User: What surface of the Vandammella animalimorsus toxin does this nanobody cover?

Target sequence, possibly one domain of the toxin: MPVNYQLTNQAVADLASIWEYSANQWGIAQAERYVRLIDQACQALGAGRLQGQSAEAIRSGYHKYVIGQHLLFYRHQGSNPLLIVRILHQRMDAARHLE

Starting nanobody: QVQLVESGGGSVQAGGSLRLSCAASGSIDSINRMAWFRQAPGKGREGVAVIGSQTHYADAVKGRFTISQDNAKNTLYLQMNSLKPEDTAMYYCAAETFGGGGNFYGGLLLGQYWGQGTQVTVSS

Reply: It covers a mostly helical surface near the target's N-terminus, where hydrophobic side chains mix with polar and charged ones. Every structure and binding outcome here is a prediction from a modeled interface, not a measurement. Numbering runs sequentially along each chain and follows no antibody scheme. Each round is compared with the baseline, the best design so far.

User: Does Leu110Phe give this binder better affinity than the starting design has?

Reply: Leu110, in CDR3, only grazes target Trp19. Predicted affinity is about equal, so leucine stays. The phenylalanine finds no lasting contact, which suggests its extra bulk goes unused.

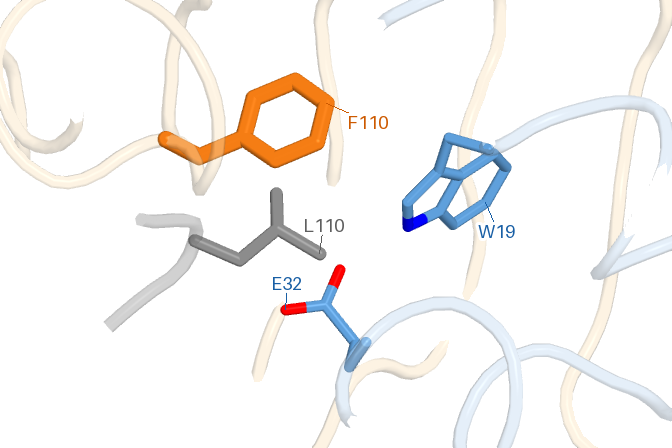
Leu110Phe near target Trp19 and Glu32, with the old side chain gray, the new one orange and target residues blue. These views use one predicted model apiece and draw its polar contacts as dashes; the text counts only contacts that most of the models share.

User: Is the combination of Phe104Tyr, Tyr105Arg and Gly106Ala neutral as far as binding goes?

Reply: In CDR3, Phe104 brushes target Leu7 and Leu15, while the other two have no stable contact. The combination is predicted to be beneficial and becomes the baseline. Tyr104 rests against target Tyr5 and Leu7, Ala106 meets target Asp39, and Arg105 has no steady partner. Added packing may explain the gain, but no single mutation can take the credit.

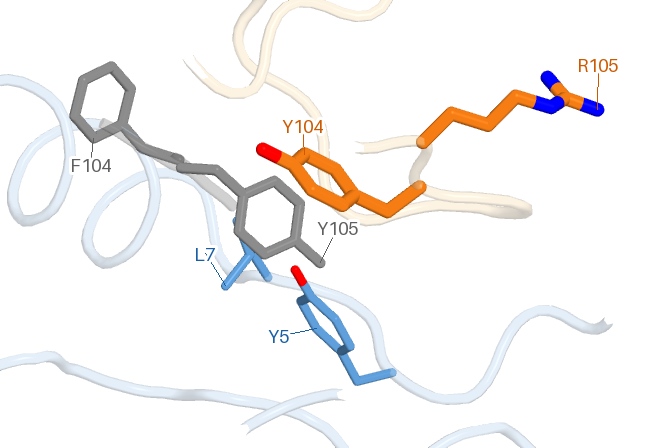
Phe104Tyr and Tyr105Arg with target Tyr5 and Leu7, the old binder overlaid on the new pose.

User: What happens to binding when the binder carries Glu96Tyr?

Reply: Glu96, in CDR3, lightly touches target Val12 and Ala16. Binding probably stays level in the model, so glutamate remains. Tyr96 only skims target Glu32, while binder Val50 gains packing against target Ile28, and binder Phe98 against target Ala16. These shifts seem to bring no net benefit.

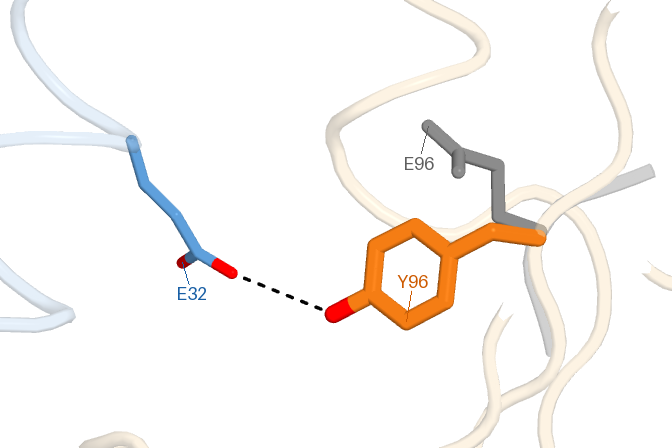
Glu96Tyr with target Glu32, the old binder overlaid on the new pose.

User: Is this binder improved by Gly102Asn?

Reply: Gly102, in CDR3, makes a backbone hydrogen bond to target Gln6. Predicted binding does not change, and the baseline stands. Asn102 loses that bond and just brushes target Tyr5 and Gln6, so the bond may count for little.

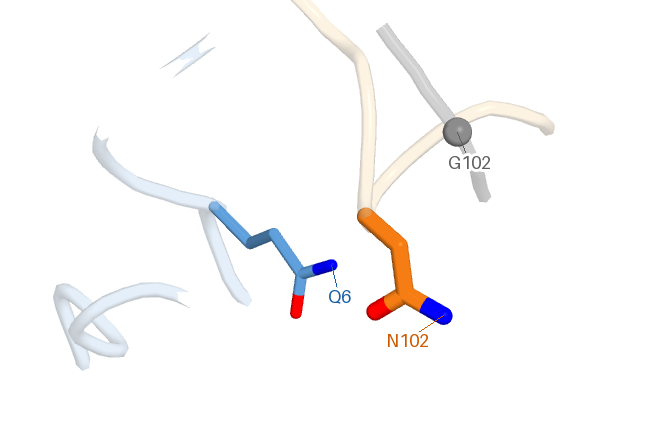
Gly102Asn with target Gln6, the old binder overlaid on the new pose.

User: Do Arg33Leu, Gly100Phe and Ala106Gly give better affinity than the baseline has?

Reply: Arg33, in CDR1, lies against target Ala16 and Trp19 and forms a salt bridge with Glu20. In CDR3, Gly100 grazes target Gln6 and Leu7, and Ala106 sits against target Asp39. Predicted affinity is poorer, so all three mutations are dropped.

Leu33 contacts target Glu20 but cannot pair with its charge, Phe100 finds no stable partner, and Gly106 skims target Gln43. Binder Val50, Ser53 and Phe98 gain contacts, while binder Phe37 leaves target Glu32. The lost salt bridge is a plausible cause, though this round does not isolate it.

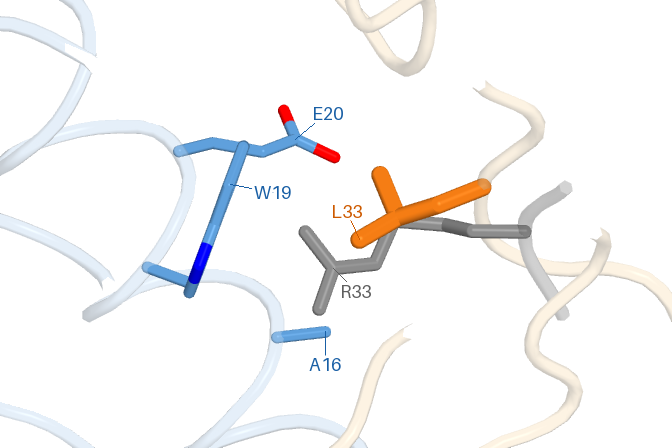
Arg33Leu with target Ala16, Trp19 and Glu20.

User: Is His56Gln a neutral change?

Reply: His56, in CDR2, nestles among target Trp19, Glu20, Ala23 and Ile28, hydrogen bonding to Glu20. The mutation is predicted to be detrimental, so histidine stays. The variant has no reliable pose from which to read contacts. Glutamine can hydrogen bond too, so the missing feature may be a flat ring to cover this patch.

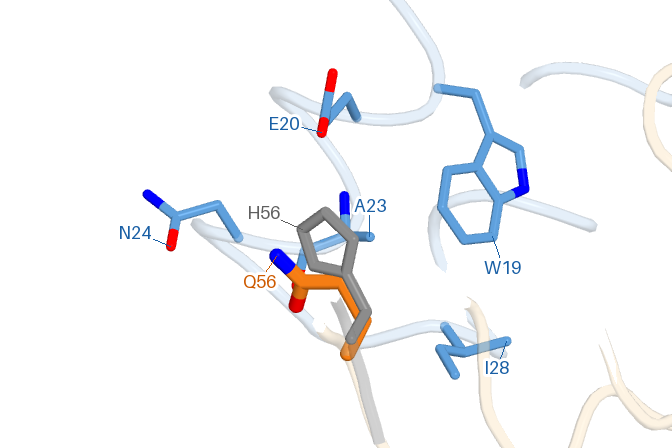
His56Gln with target Trp19, Glu20, Ala23, Asn24 and Ile28.

User: What happens to binding with Ala58Tyr?

Reply: Ala58, in CDR2, just reaches target Ile28. Binding probably improves in the model, and Tyr58 joins the baseline. It packs against target Ile28 and Glu32 and hydrogen bonds to Glu32. Binder Phe37 loses its packing against target Glu32, as does binder His56 against target Ala23. A ring with a polar tip seems to outweigh those losses by serving both a hydrophobic and an acidic neighbor.

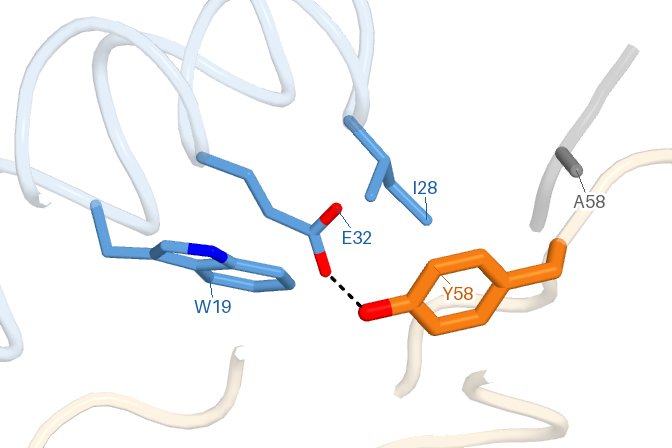
Ala58Tyr with target Trp19, Ile28 and Glu32.

User: Is the binder improved by Tyr58Pro?

Reply: Tyr58 holds target Ile28 and Glu32 through that packing and hydrogen bond. Predicted binding worsens sharply, so tyrosine stays. Pro58 only grazes target Ile28, although binder His56 picks up a hydrogen bond to target Glu20 and packing against Ala23. Proline probably lacks the reach, and it may also strain the backbone.

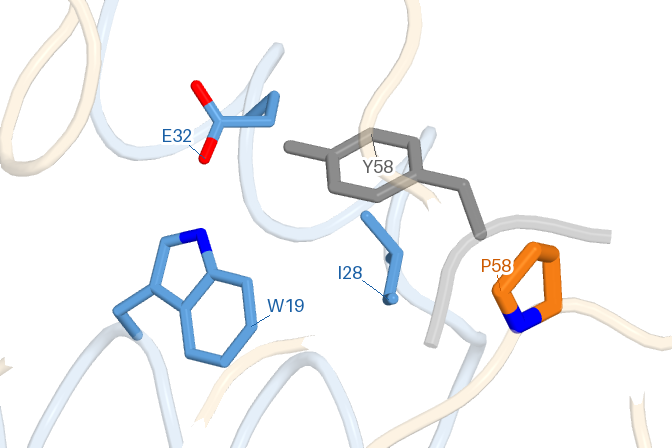
Tyr58Pro with target Trp19, Ile28 and Glu32.

User: Do Tyr58Ala, Gly102Ser and Tyr104Leu give better affinity than the baseline has?

Reply: Tyr58 engages target Ile28 and Glu32. In this baseline, Gly102 brushes target Val3 and Tyr5, and Tyr104 only skims target Tyr5, Leu15 and Asp39. Predicted affinity is far poorer, and none is kept.

All three new residues make only glancing contact: Ala58 with target Ile28, Ser102 with target Tyr5, Gln6 and Leu7, and Leu104 with target Tyr5 and Leu7. New packing by binder Phe37, His56 and Leu110 does not compensate. Earlier rounds suggest that losing Tyr58 matters, but the other mutations may contribute.

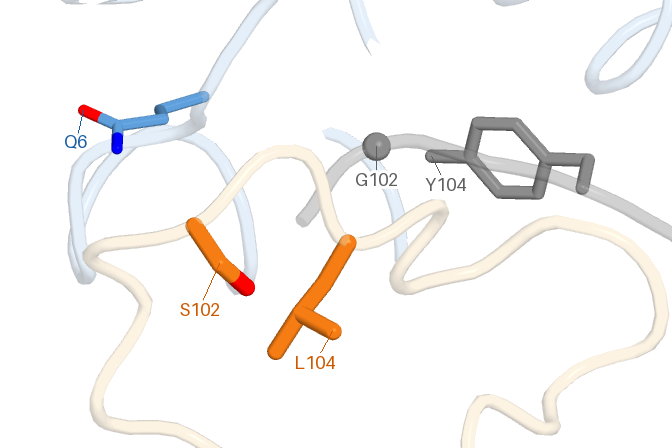
Tyr104Leu and Gly102Ser with target Gln6, the old binder overlaid on the new pose.

User: Is Leu110Phe neutral on the current baseline?

Reply: Leu110 now has no persistent contact with the target. The change is predicted to be neutral and is not adopted. Phenylalanine makes no such contact either, so this position seems peripheral.

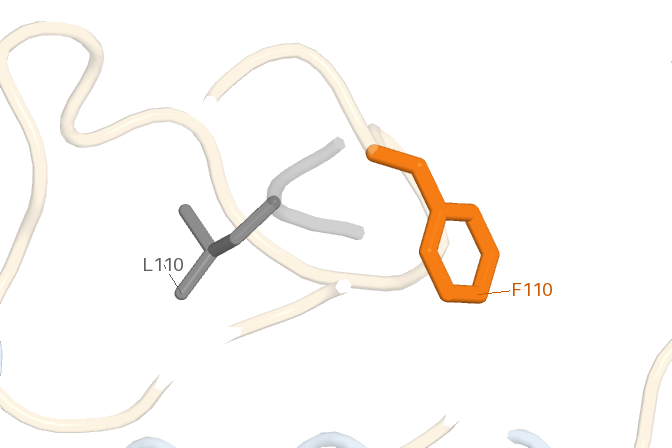
Leu110Phe, the old binder overlaid on the new pose, with no target residue near enough to draw.

User: What happens to binding when the binder carries His56Tyr?

Reply: His56 now lies against target Trp19 and Glu20 and hydrogen bonds to Asn24. Binding is predicted to improve, and Tyr56 enters the baseline. It spans target Trp19, Glu20, Ala23, Asn24 and Ile28, with hydrogen bonds to Glu20 and Asn24. The larger ring probably covers more of the helical surface while still satisfying polar partners, which also fits the setback with ringless glutamine.

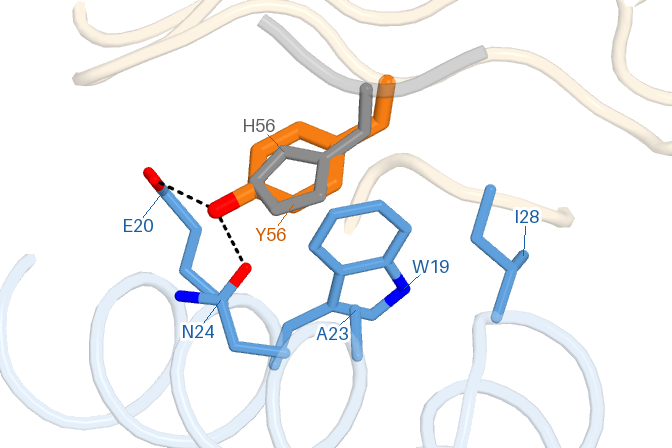
His56Tyr with target Trp19, Glu20, Ala23, Asn24 and Ile28.

User: Is this binder improved by Glu96Met?

Reply: Glu96 now packs against target Val12. Predicted binding becomes much worse, so glutamate stays. Met96 has no steady contact, and binder Ser53 and Tyr56 each lose a hydrogen bond to target Glu20, which gains a salt bridge with binder Arg33. The harm may come indirectly through this rearrangement. Tyrosine is tolerated here on an earlier baseline, so a simple need for negative charge is not established.

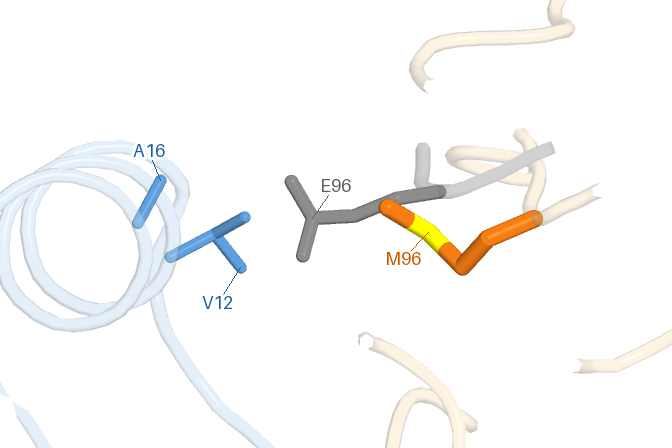
Glu96Met with target Val12 and Ala16.

User: Do Tyr56His, Tyr58Phe and Ala106His give better affinity than the baseline has?

Reply: Tyr56 covers the patch around target Glu20 and Asn24, Tyr58 engages target Ile28 and Glu32, and Ala106 now has no stable contact. Predicted affinity is far poorer, and the baseline stands. The variant cannot be placed with confidence, so its contacts are unknown. Losing both tyrosines may be responsible, but the three effects cannot be separated.

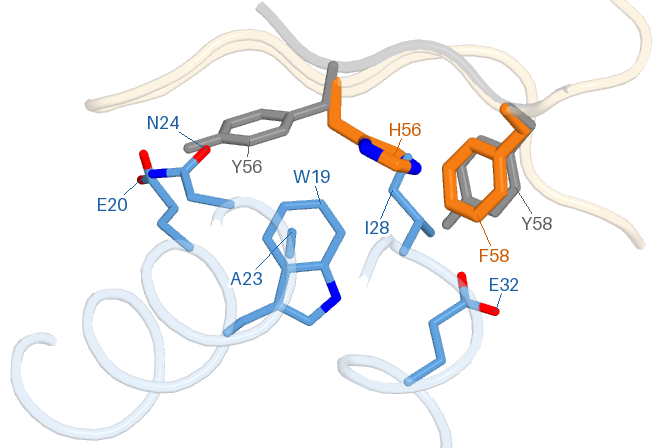
Tyr56His and Tyr58Phe with target Trp19, Glu20, Asn24, Ile28 and Glu32, the variant overlaid on the earlier design's pose.

User: Is Gly107Ser neutral as far as binding goes?

Reply: Gly107, in CDR3, has no lasting contact with the target. The prediction is neutral, so glycine remains. Ser107 grazes target Val35 and Asp39, and binder Asn103 gains packing against target Val3. These additions appear too marginal to matter.

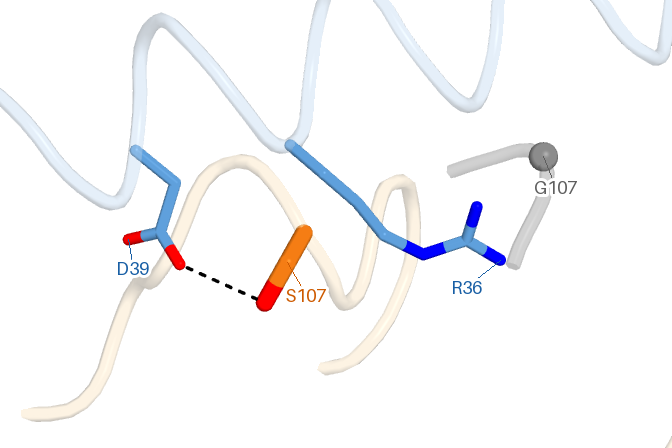
Gly107Ser with target Arg36 and Asp39, the old binder overlaid on the new pose.

User: What happens to binding with Tyr58Phe alone?

Reply: Tyr58 lies against target Ile28 and Glu32 and hydrogen bonds to Glu32. Binding probably deteriorates greatly in the model, so tyrosine is kept. No trustworthy pose emerges. Phenylalanine lacks only the hydroxyl, which points to that hydrogen bond as important. Alanine and proline lack it too and still yield poses, so a bulky nonpolar ring beside the carboxylate may carry its own cost.

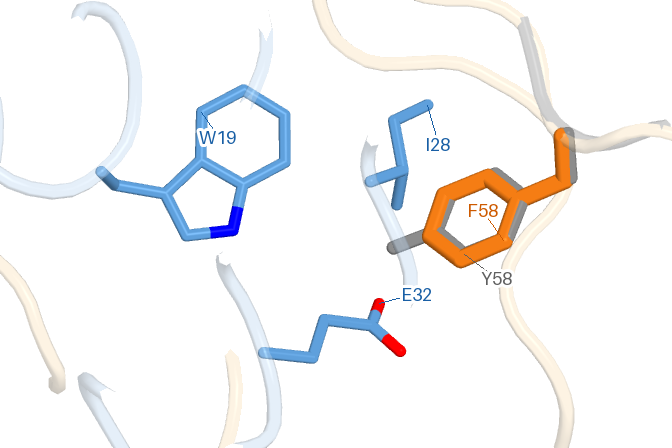
Tyr58Phe with target Trp19, Ile28 and Glu32, the variant overlaid on the earlier design's pose.

User: Is the binder improved by Gly102Ala?

Reply: Gly102 lightly touches target Val3 and Tyr5. Predicted binding is essentially unchanged, and glycine stays. Ala102 just brushes target Tyr5. Together with the asparagine result, this suggests a position that tolerates modest side chains without benefiting from them.

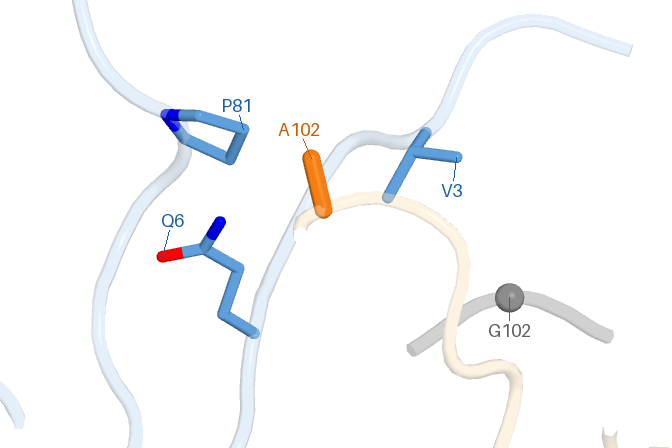
Gly102Ala with target Val3, Gln6 and Pro81, the old binder overlaid on the new pose.

User: Does Phe98Val give better affinity than the baseline has?

Reply: Phe98, in CDR3, rests against target Asn9 and Val12. Predicted affinity is poorer, so phenylalanine stays. Val98 keeps the contact with target Asn9 but loses Val12, probably because it is too short to span both.

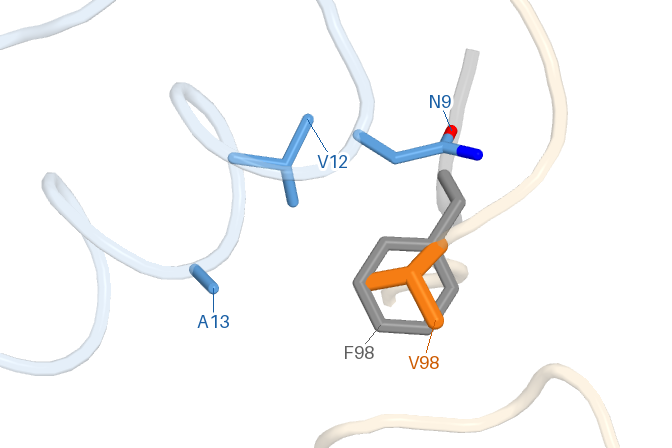
Phe98Val with target Asn9, Val12 and Ala13.

User: Which design is best overall?

Reply: It carries His56Tyr, Ala58Tyr, Phe104Tyr, Tyr105Arg and Gly106Ala. It is predicted to bind far better than the starting design, with moderate confidence in the modeled interface.

Final sequence: QVQLVESGGGSVQAGGSLRLSCAASGSIDSINRMAWFRQAPGKGREGVAVIGSQTYYYDAVKGRFTISQDNAKNTLYLQMNSLKPEDTAMYYCAAETFGGGGNYRAGLLLGQYWGQGTQVTVSS

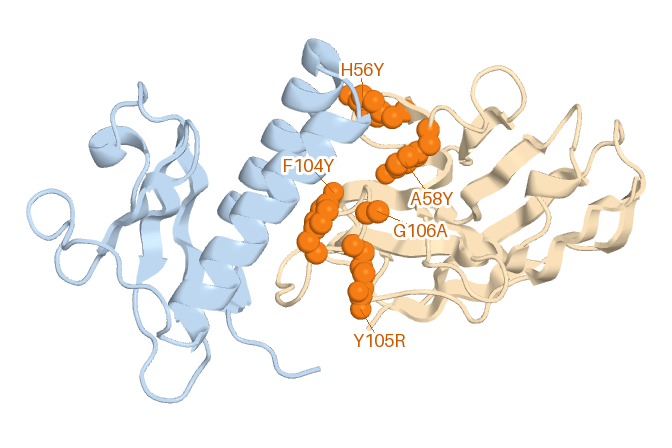
The whole final complex, with the target pale blue, the binder pale orange and side chains that differ from the start as orange spheres.

User: What does this target want from a binder?

Reply: The predictions favor two CDR2 tyrosines that combine ring packing with hydrogen bonding. Tyr56 covers target Trp19, Ala23 and Ile28 while bonding to Glu20 and Asn24, and Tyr58 lies against target Ile28 while bonding to Glu32. In CDR3, they favor a large side chain such as Phe98 across target Asn9 and Val12, and keeping Glu96 beside target Val12. Binder Tyr104, Arg105 and Ala106 are supported only as a group.

Other modeled contacts are not tested individually. Binder Ser53, Gln54 and Gly99 hydrogen bond to target Glu20, Asn24 and Asn9, respectively, while binder Arg33, Val50 and Leu109 cover the target patch formed by Leu15, Ala16 and Trp19.

On the binder, the predictions argue against glutamine at 56, alanine, proline or phenylalanine at 58, methionine at 96 and valine at 98. The single mutations at 102, 107 and 110 make little difference. The clearest predicted gains come from rings that both cover the helical surface and offer its acidic residues a hydrogen bond.